# Tuning a minibinder against an ArsR family regulator

The starting design is a 73-residue, three-helix minibinder set against a bacterial ArsR family transcriptional regulator.

Target: MYTGTTSKPVNTEKMQRAIFVLETLSDANSKQVLETIKGHRSTTFFELMIYTGINSEELEVLLDKLCDTGAIIQEEVGWHSRFSVDEKRLSALAACAKALARGARF

Starting design: SEERREALIRRFREAFEEARRVASDADDPIVEEILSAGEEAFEEYIRSGGKDAFAGEIFSRMMKLIEFLADIL

A model of the two together, with the target as the first chain:
Amino acid sequence: MYTGTTSKPVNTEKMQRAIFVLETLSDANSKQVLETIKGHRSTTFFELMIYTGINSEELEVLLDKLCDTGAIIQEEVGWHSRFSVDEKRLSALAACAKALARGARF
Amino acid sequence: SEERREALIRRFREAFEEARRVASDADDPIVEEILSAGEEAFEEYIRSGGKDAFAGEIFSRMMKLIEFLADIL
């Protein structure tokens, strides 16, 4: 928790939101879930439990977090929720990350 | 050395400017918000002489995101 105040403090609501997104997307289980959804184009909750081996309670929390970050999209199809990756958003984040990696190279 | 530190800072600032252009082209407010927060954390870490641990943590998490996204895309 920061104690100082500046004209764009790192503890604003925007900063807390960014921290949430960064933490969620860099988590190992989140990575596994994203790779699985991307590899199948879309999946159901049950399919994800089987493919990842993550228990239902933990997976429910992870999917909720991933949806909140905007990395995945939940759609209702018939009686099921299906999850897919927001390819445009993730590609933009990766391109930004790649630009930053170039700066770190020297 | 101070010369090497200044060069590194300049490279990161140039990298953030390029990344900001990418984010603007994507026209995605979530992408812009994350990048803006990371840049502000970087600048605060530099301004504090490396003493703002929270800003340093945010920058470190951004670098971890780079590694993660490189793995899946």

All structures and binding effects here are computational predictions, with no experimental measurement behind them.

The binder's first helix lies along the target's C-terminal helix, around Cys96 and Leu100. Its second runs past target Arg89, Leu93 and Met15, and its third meets target Ile19, Leu22 and Ala97. Binder Asp28 and Arg61 form salt bridges with target Arg89 and Glu23, respectively.

Every change is to the binder. Each design is compared with the working design, the best so far, and its changes are carried forward only where stated.

## 1. Val31→Tyr, Ala37→Val, Ile66→Met

This combination is predicted to be neutral. Tyr31 hydrogen-bonds to the backbone of target Thr69, Val37 adds target Lys14 and Ala18, and Met66 trades target Leu100 for Leu93 and Cys96. The binder also shifts, and contacts lost along its first helix may offset these gains.

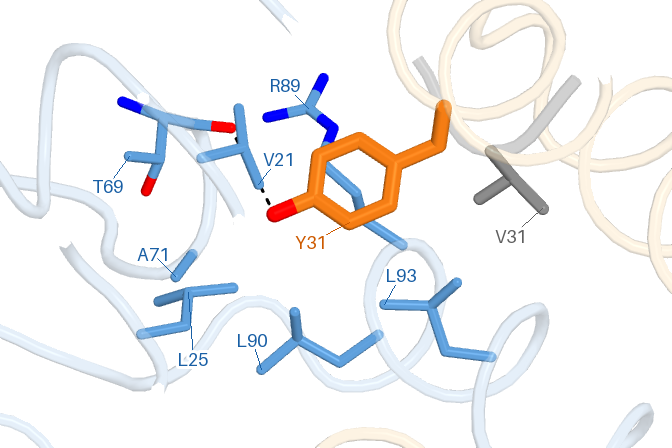
Val31→Tyr near target Thr69, Arg89 and Leu93, with the old side chain gray, the new one orange and target residues blue. Only one of the repeated predictions is pictured each time, with dashes for its possible hydrogen bonds; only those that persist from model to model count as bonds in the text.

## 2. Leu73→Glu

The change is predicted to be harmless. The terminal leucine rests against target Lys38 and Leu90, whereas glutamate touches Ala94 instead. A hydrophobic tail therefore seems optional.

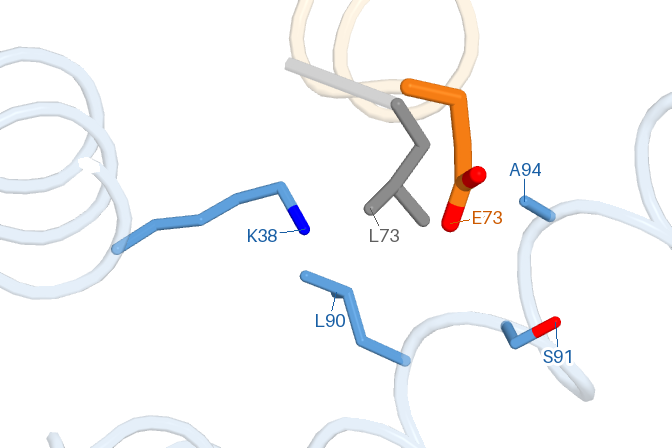
Leu73→Glu with target Lys38, Leu90 and Ala94.

## 3. Ala23→Leu

This is predicted to be strongly deleterious. Ala23 only grazes target Cys96, and with leucine no reliable binding arrangement emerges. There is probably too little room, either against the target or within the binder.

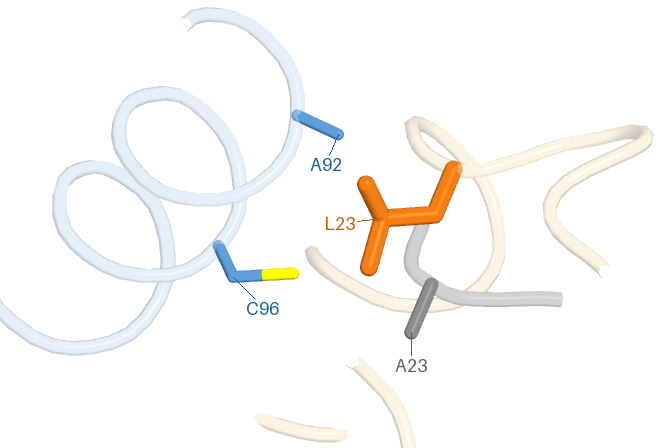
Ala23→Leu, laid onto the earlier design's pose, with target Ala92 and Cys96.

## 4. Ile30→Leu, Leu69→Ile

The pair is predicted to improve binding and enters the working design. Leu30 stays against target Arg89 and also reaches Val21, while Ile69 keeps target Ala94 but loses Leu93. Both changes move a branch point without changing size, suggesting better hydrophobic fit, though neither is tested alone.

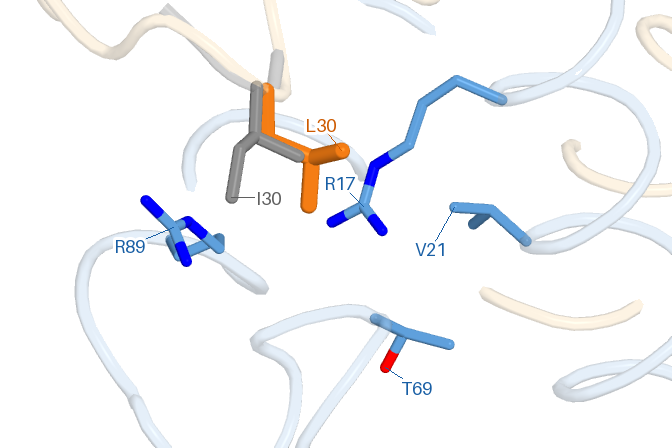
Ile30→Leu with target Val21 and Arg89.

## 5. Phe12→Met, Val22→Ile, Leu35→Val

Superior by the score, this becomes the working design. Met12 adds target Gly103 to its Ala104 contact, and Ile22 covers target Ala95 and Cys96 as valine does. Val35 settles against target Cys96, where leucine merely brushes Leu100. Binder Glu40 also gains a salt bridge with target Lys14. Together the changes may seat the binder more snugly on the C-terminal helix.

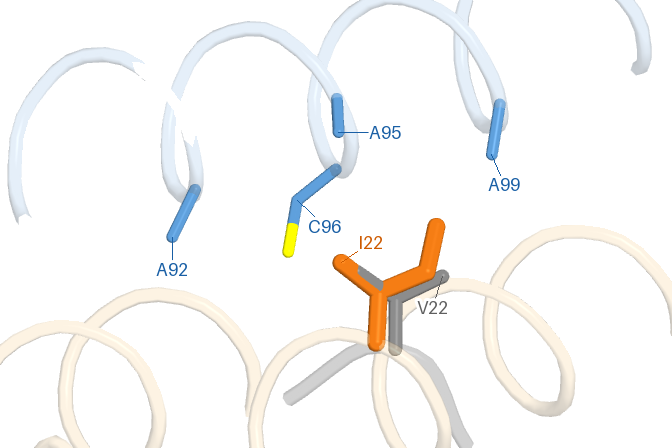
Val22→Ile with target Ala95 and Cys96.

## 6. Asp28→Asn, Glu40→Leu, Leu65→Phe

These changes are predicted to be harmful. Asn28 reduces the salt bridge with target Arg89 to a hydrogen bond, and Leu40 abandons target Lys14 for Met15. Phe65 adds target Leu93 to Leu22 and Leu25, but binder Ile34 loses target Ala18. Lost charge pairing or crowding by the ring could be responsible.

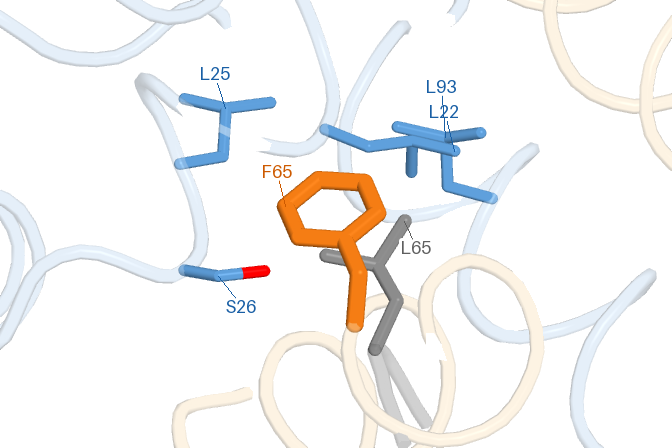
Leu65→Phe with target Leu22, Leu25 and Leu93.

## 7. Phe16→Tyr, Ala37→Tyr, Phe68→Asp

The design is inferior by the score. Tyr16 preserves the contact with target Leu100, but Asp68 has no stable partner where phenylalanine meets target Leu25, Ser26 and Lys31. Tyr37 presses against target Val10, Met15 and Ala18, while its binder neighbors 33, 34 and 36 lose contacts. The ring may be wedging the helices apart.

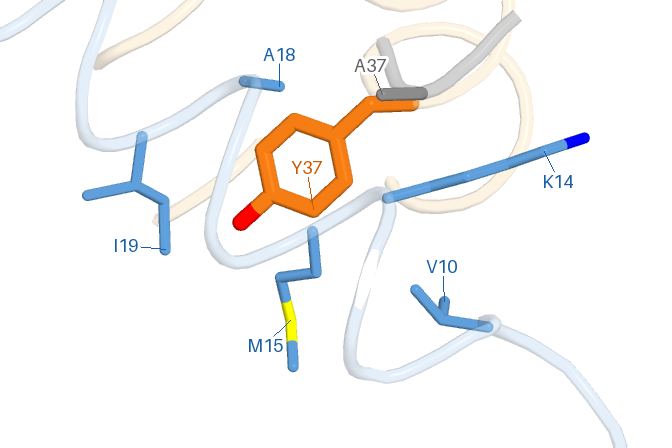
Ala37→Tyr with target Val10, Met15 and Ala18.

## 8. Phe16→Trp, Glu40→Tyr, Ile66→Val

The predicted effect is neutral. Trp16 and Val66 retain their respective target partners, Leu100 and Ala97. Tyr40 exchanges the salt bridge to target Lys14 for packing on Met15, so that bridge appears dispensable in this combination.

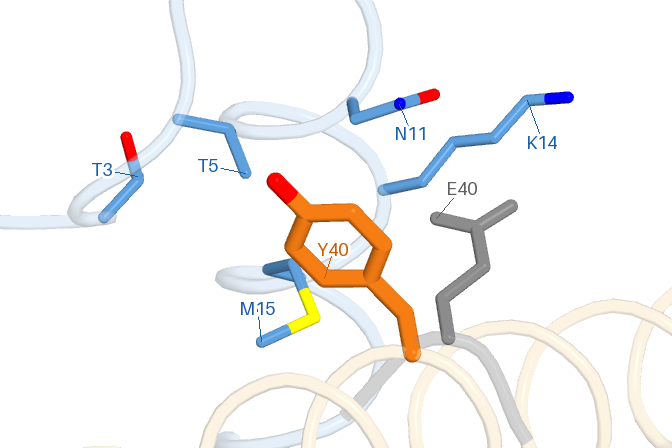
Glu40→Tyr with target Lys14 and Met15.

## 9. Ala19→Val, Asp28→Glu, Ile58→Thr

This set is predicted to impair binding. Val19 adds bulk against target Cys96 and Leu100 without finding new partners. Glu28 still pairs with target Arg89 but approaches the like-charged Asp86. Smaller, polar Thr58 nearly loses isoleucine's hold on target Met15 and Ile19. Any of the three could contribute.

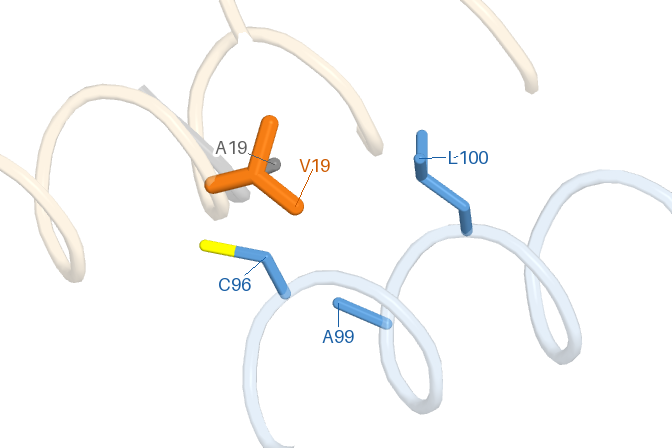
Ala19→Val with target Cys96 and Leu100.

## 10. Ala15→Arg, Ile34→Val, Glu40→Lys

Together these are predicted to be deleterious. Arg15 spreads beyond target Leu100 to Ala99 and Gly103, but brings positive charge beside target Arg102. Val34 keeps target Leu93 while losing Ala18 and Val21, and Lys40 gives up the salt bridge with target Lys14. Repulsion and thinner hydrophobic packing are both plausible costs.

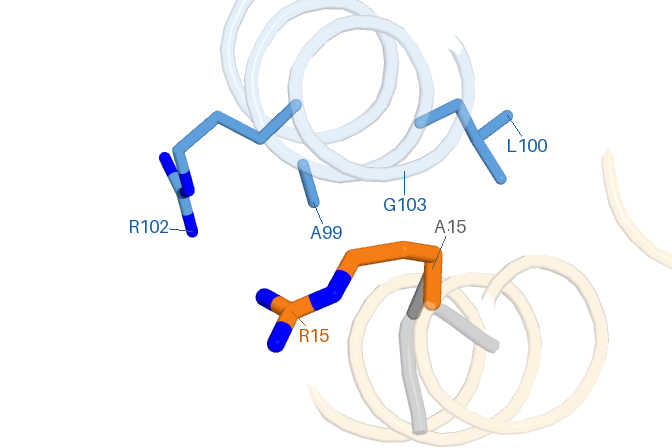
Ala15→Arg with target Ala99, Leu100, Arg102 and Gly103.

## 11. Ala15→Lys, Met63→Tyr

By the score, this design is inferior. Lys15, like arginine, gains target Ala99 and Gly103 but sits near Arg102. Tyr63 adds target Ala104 to Leu100 and Ala101, while binder Ile34 loses target Ala18. The repeated result suggests that positive charge suits position 15 poorly, although it is never tested alone.

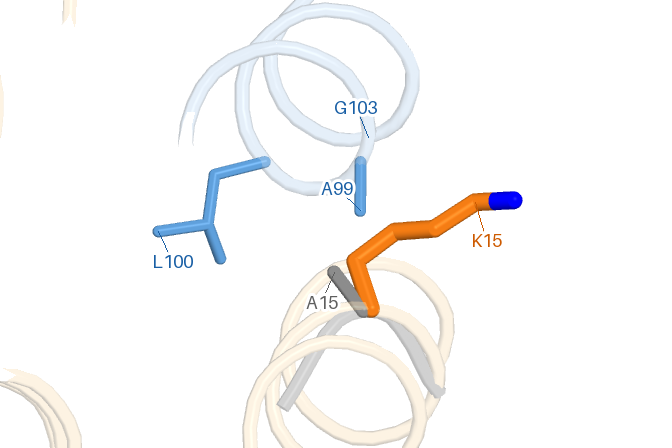
Ala15→Lys with target Ala99, Leu100 and Gly103.

## 12. Ile22→Ala, Ala37→Phe, Arg61→Glu

The combination is predicted to be very harmful. Ala22 scarcely reaches target Ala95 and Cys96, and Glu61 loses arginine's packing on target Leu22. Phe37 meets target Ala18, which binder Ile34 again loses. Removing packing in two places while adding a ring in a third may disrupt the fit.

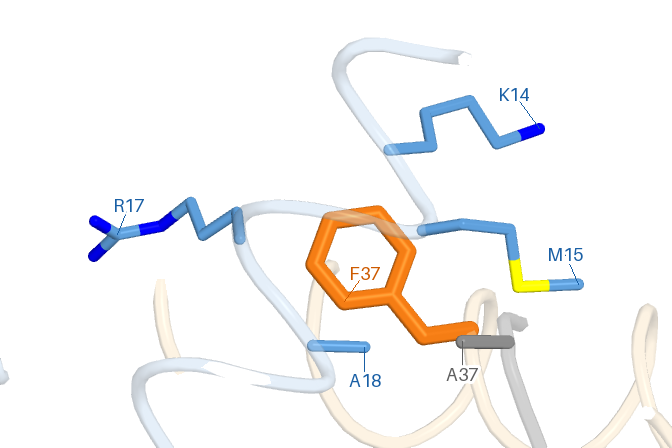
Ala37→Phe with target Lys14, Met15 and Ala18.

## 13. Leu65→Ser

This single change is predicted to be highly beneficial and joins the working design. Serine gives up target Leu25, keeps Leu22 and hydrogen-bonds to Ser26. Elsewhere, binder Ile34 gains target Leu22, binder Phe54 gains target Val10, and binder Arg61 gains target Ile19. The smaller side chain probably lets the binder settle more closely against this helix.

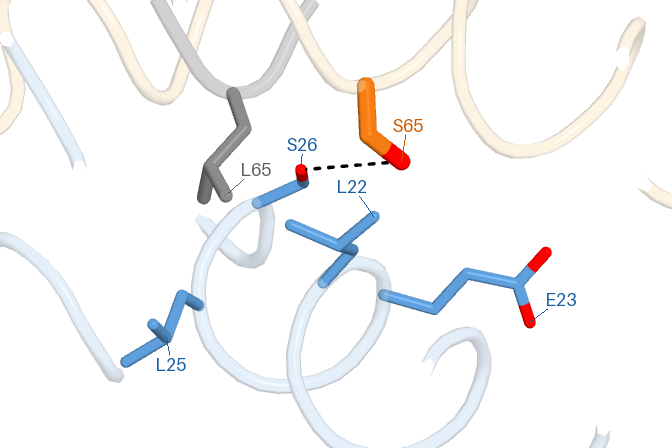
Leu65→Ser with target Leu22, Leu25 and Ser26.

## 14. Val31→Ile, Ser65→Pro

Binding is predicted to be essentially unchanged. Ile31 adds target Arg89 to Ala92 and Leu93. Pro65 keeps target Leu22 but loses the hydrogen bond to Ser26. Unless Ile31 compensates, this suggests that compactness at position 65 matters more than the hydroxyl.

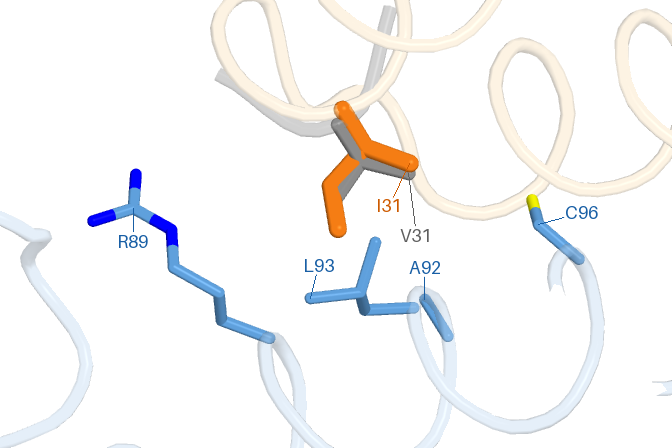
Val31→Ile with target Arg89, Ala92 and Leu93.

## 15. Ile69→Val

Shortening this side chain is predicted to be harmless. In the working design, Ile69 touches target Leu25, Leu93 and Ala97. Valine keeps the last two and swaps Leu25 for Leu22, so either branched residue seems adequate.

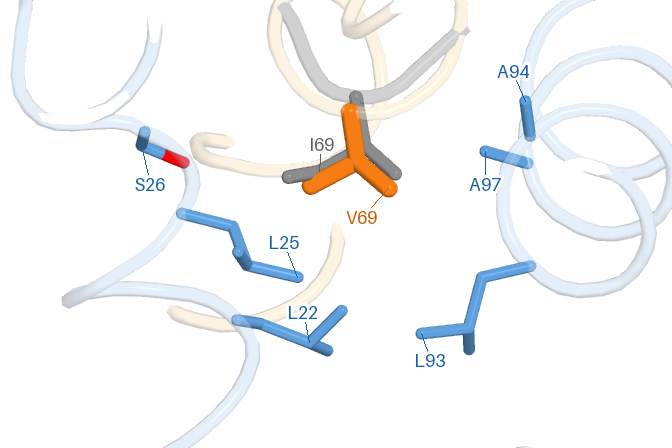
Ile69→Val with target Leu22, Leu25, Leu93 and Ala97.

## 16. Glu67→Ala, Phe68→Glu

The pair is predicted to be neutral. Neither residue at position 67 holds a lasting target contact. Glu68 stays against target Ser26 and adds a salt bridge and a backbone hydrogen bond with Lys31. The cost of stripping water from charged groups may cancel that gain.

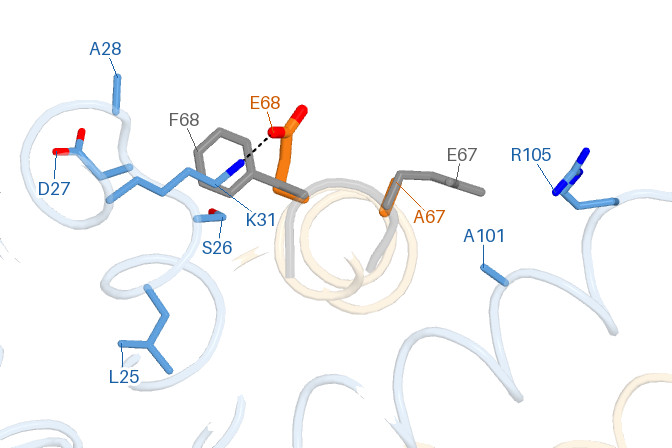
Phe68→Glu and Glu67→Ala with target Ser26 and Lys31.

## The best design

Design 13 is the best overall, far superior to the start by the score, with a confidently predicted interface. It carries Phe12→Met, Val22→Ile, Ile30→Leu, Leu35→Val, Leu65→Ser and Leu69→Ile.

Final design: SEERREALIRRMREAFEEARRIASDADDPLVEEIVSAGEEAFEEYIRSGGKDAFAGEIFSRMMKSIEFIADIL

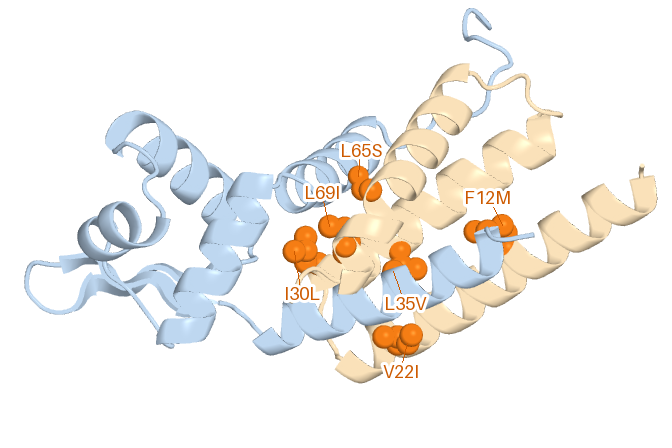
The final complex, with the target pale blue, the binder pale orange and side chains that differ from the start as orange spheres.

## What this target wants

The predictions favor closely fitted nonpolar side chains on two target surfaces. Along the stretch from Leu93 to Ala104, these are binder Met12, an aromatic at 16, Ile22, Val35 and branched residues at 31 and 69. Along the helix bearing Met15 to Leu22, they are binder Ile34 and Ile58. At target Arg89, the favored designs keep binder Asp28 beside Leu30.

The clearest single-change predictions favor small residues: alanine over leucine at binder position 23, and serine over leucine at 65, where proline is also tolerated. Binder positions 40, 67, 68 and 73 appear more forgiving.

On the weaker evidence of combined changes, the predictions argue against positive charge at binder position 15, near target Arg102, aromatic rings at 37 or 65, and trimming the side chains at 22, 34 or 58.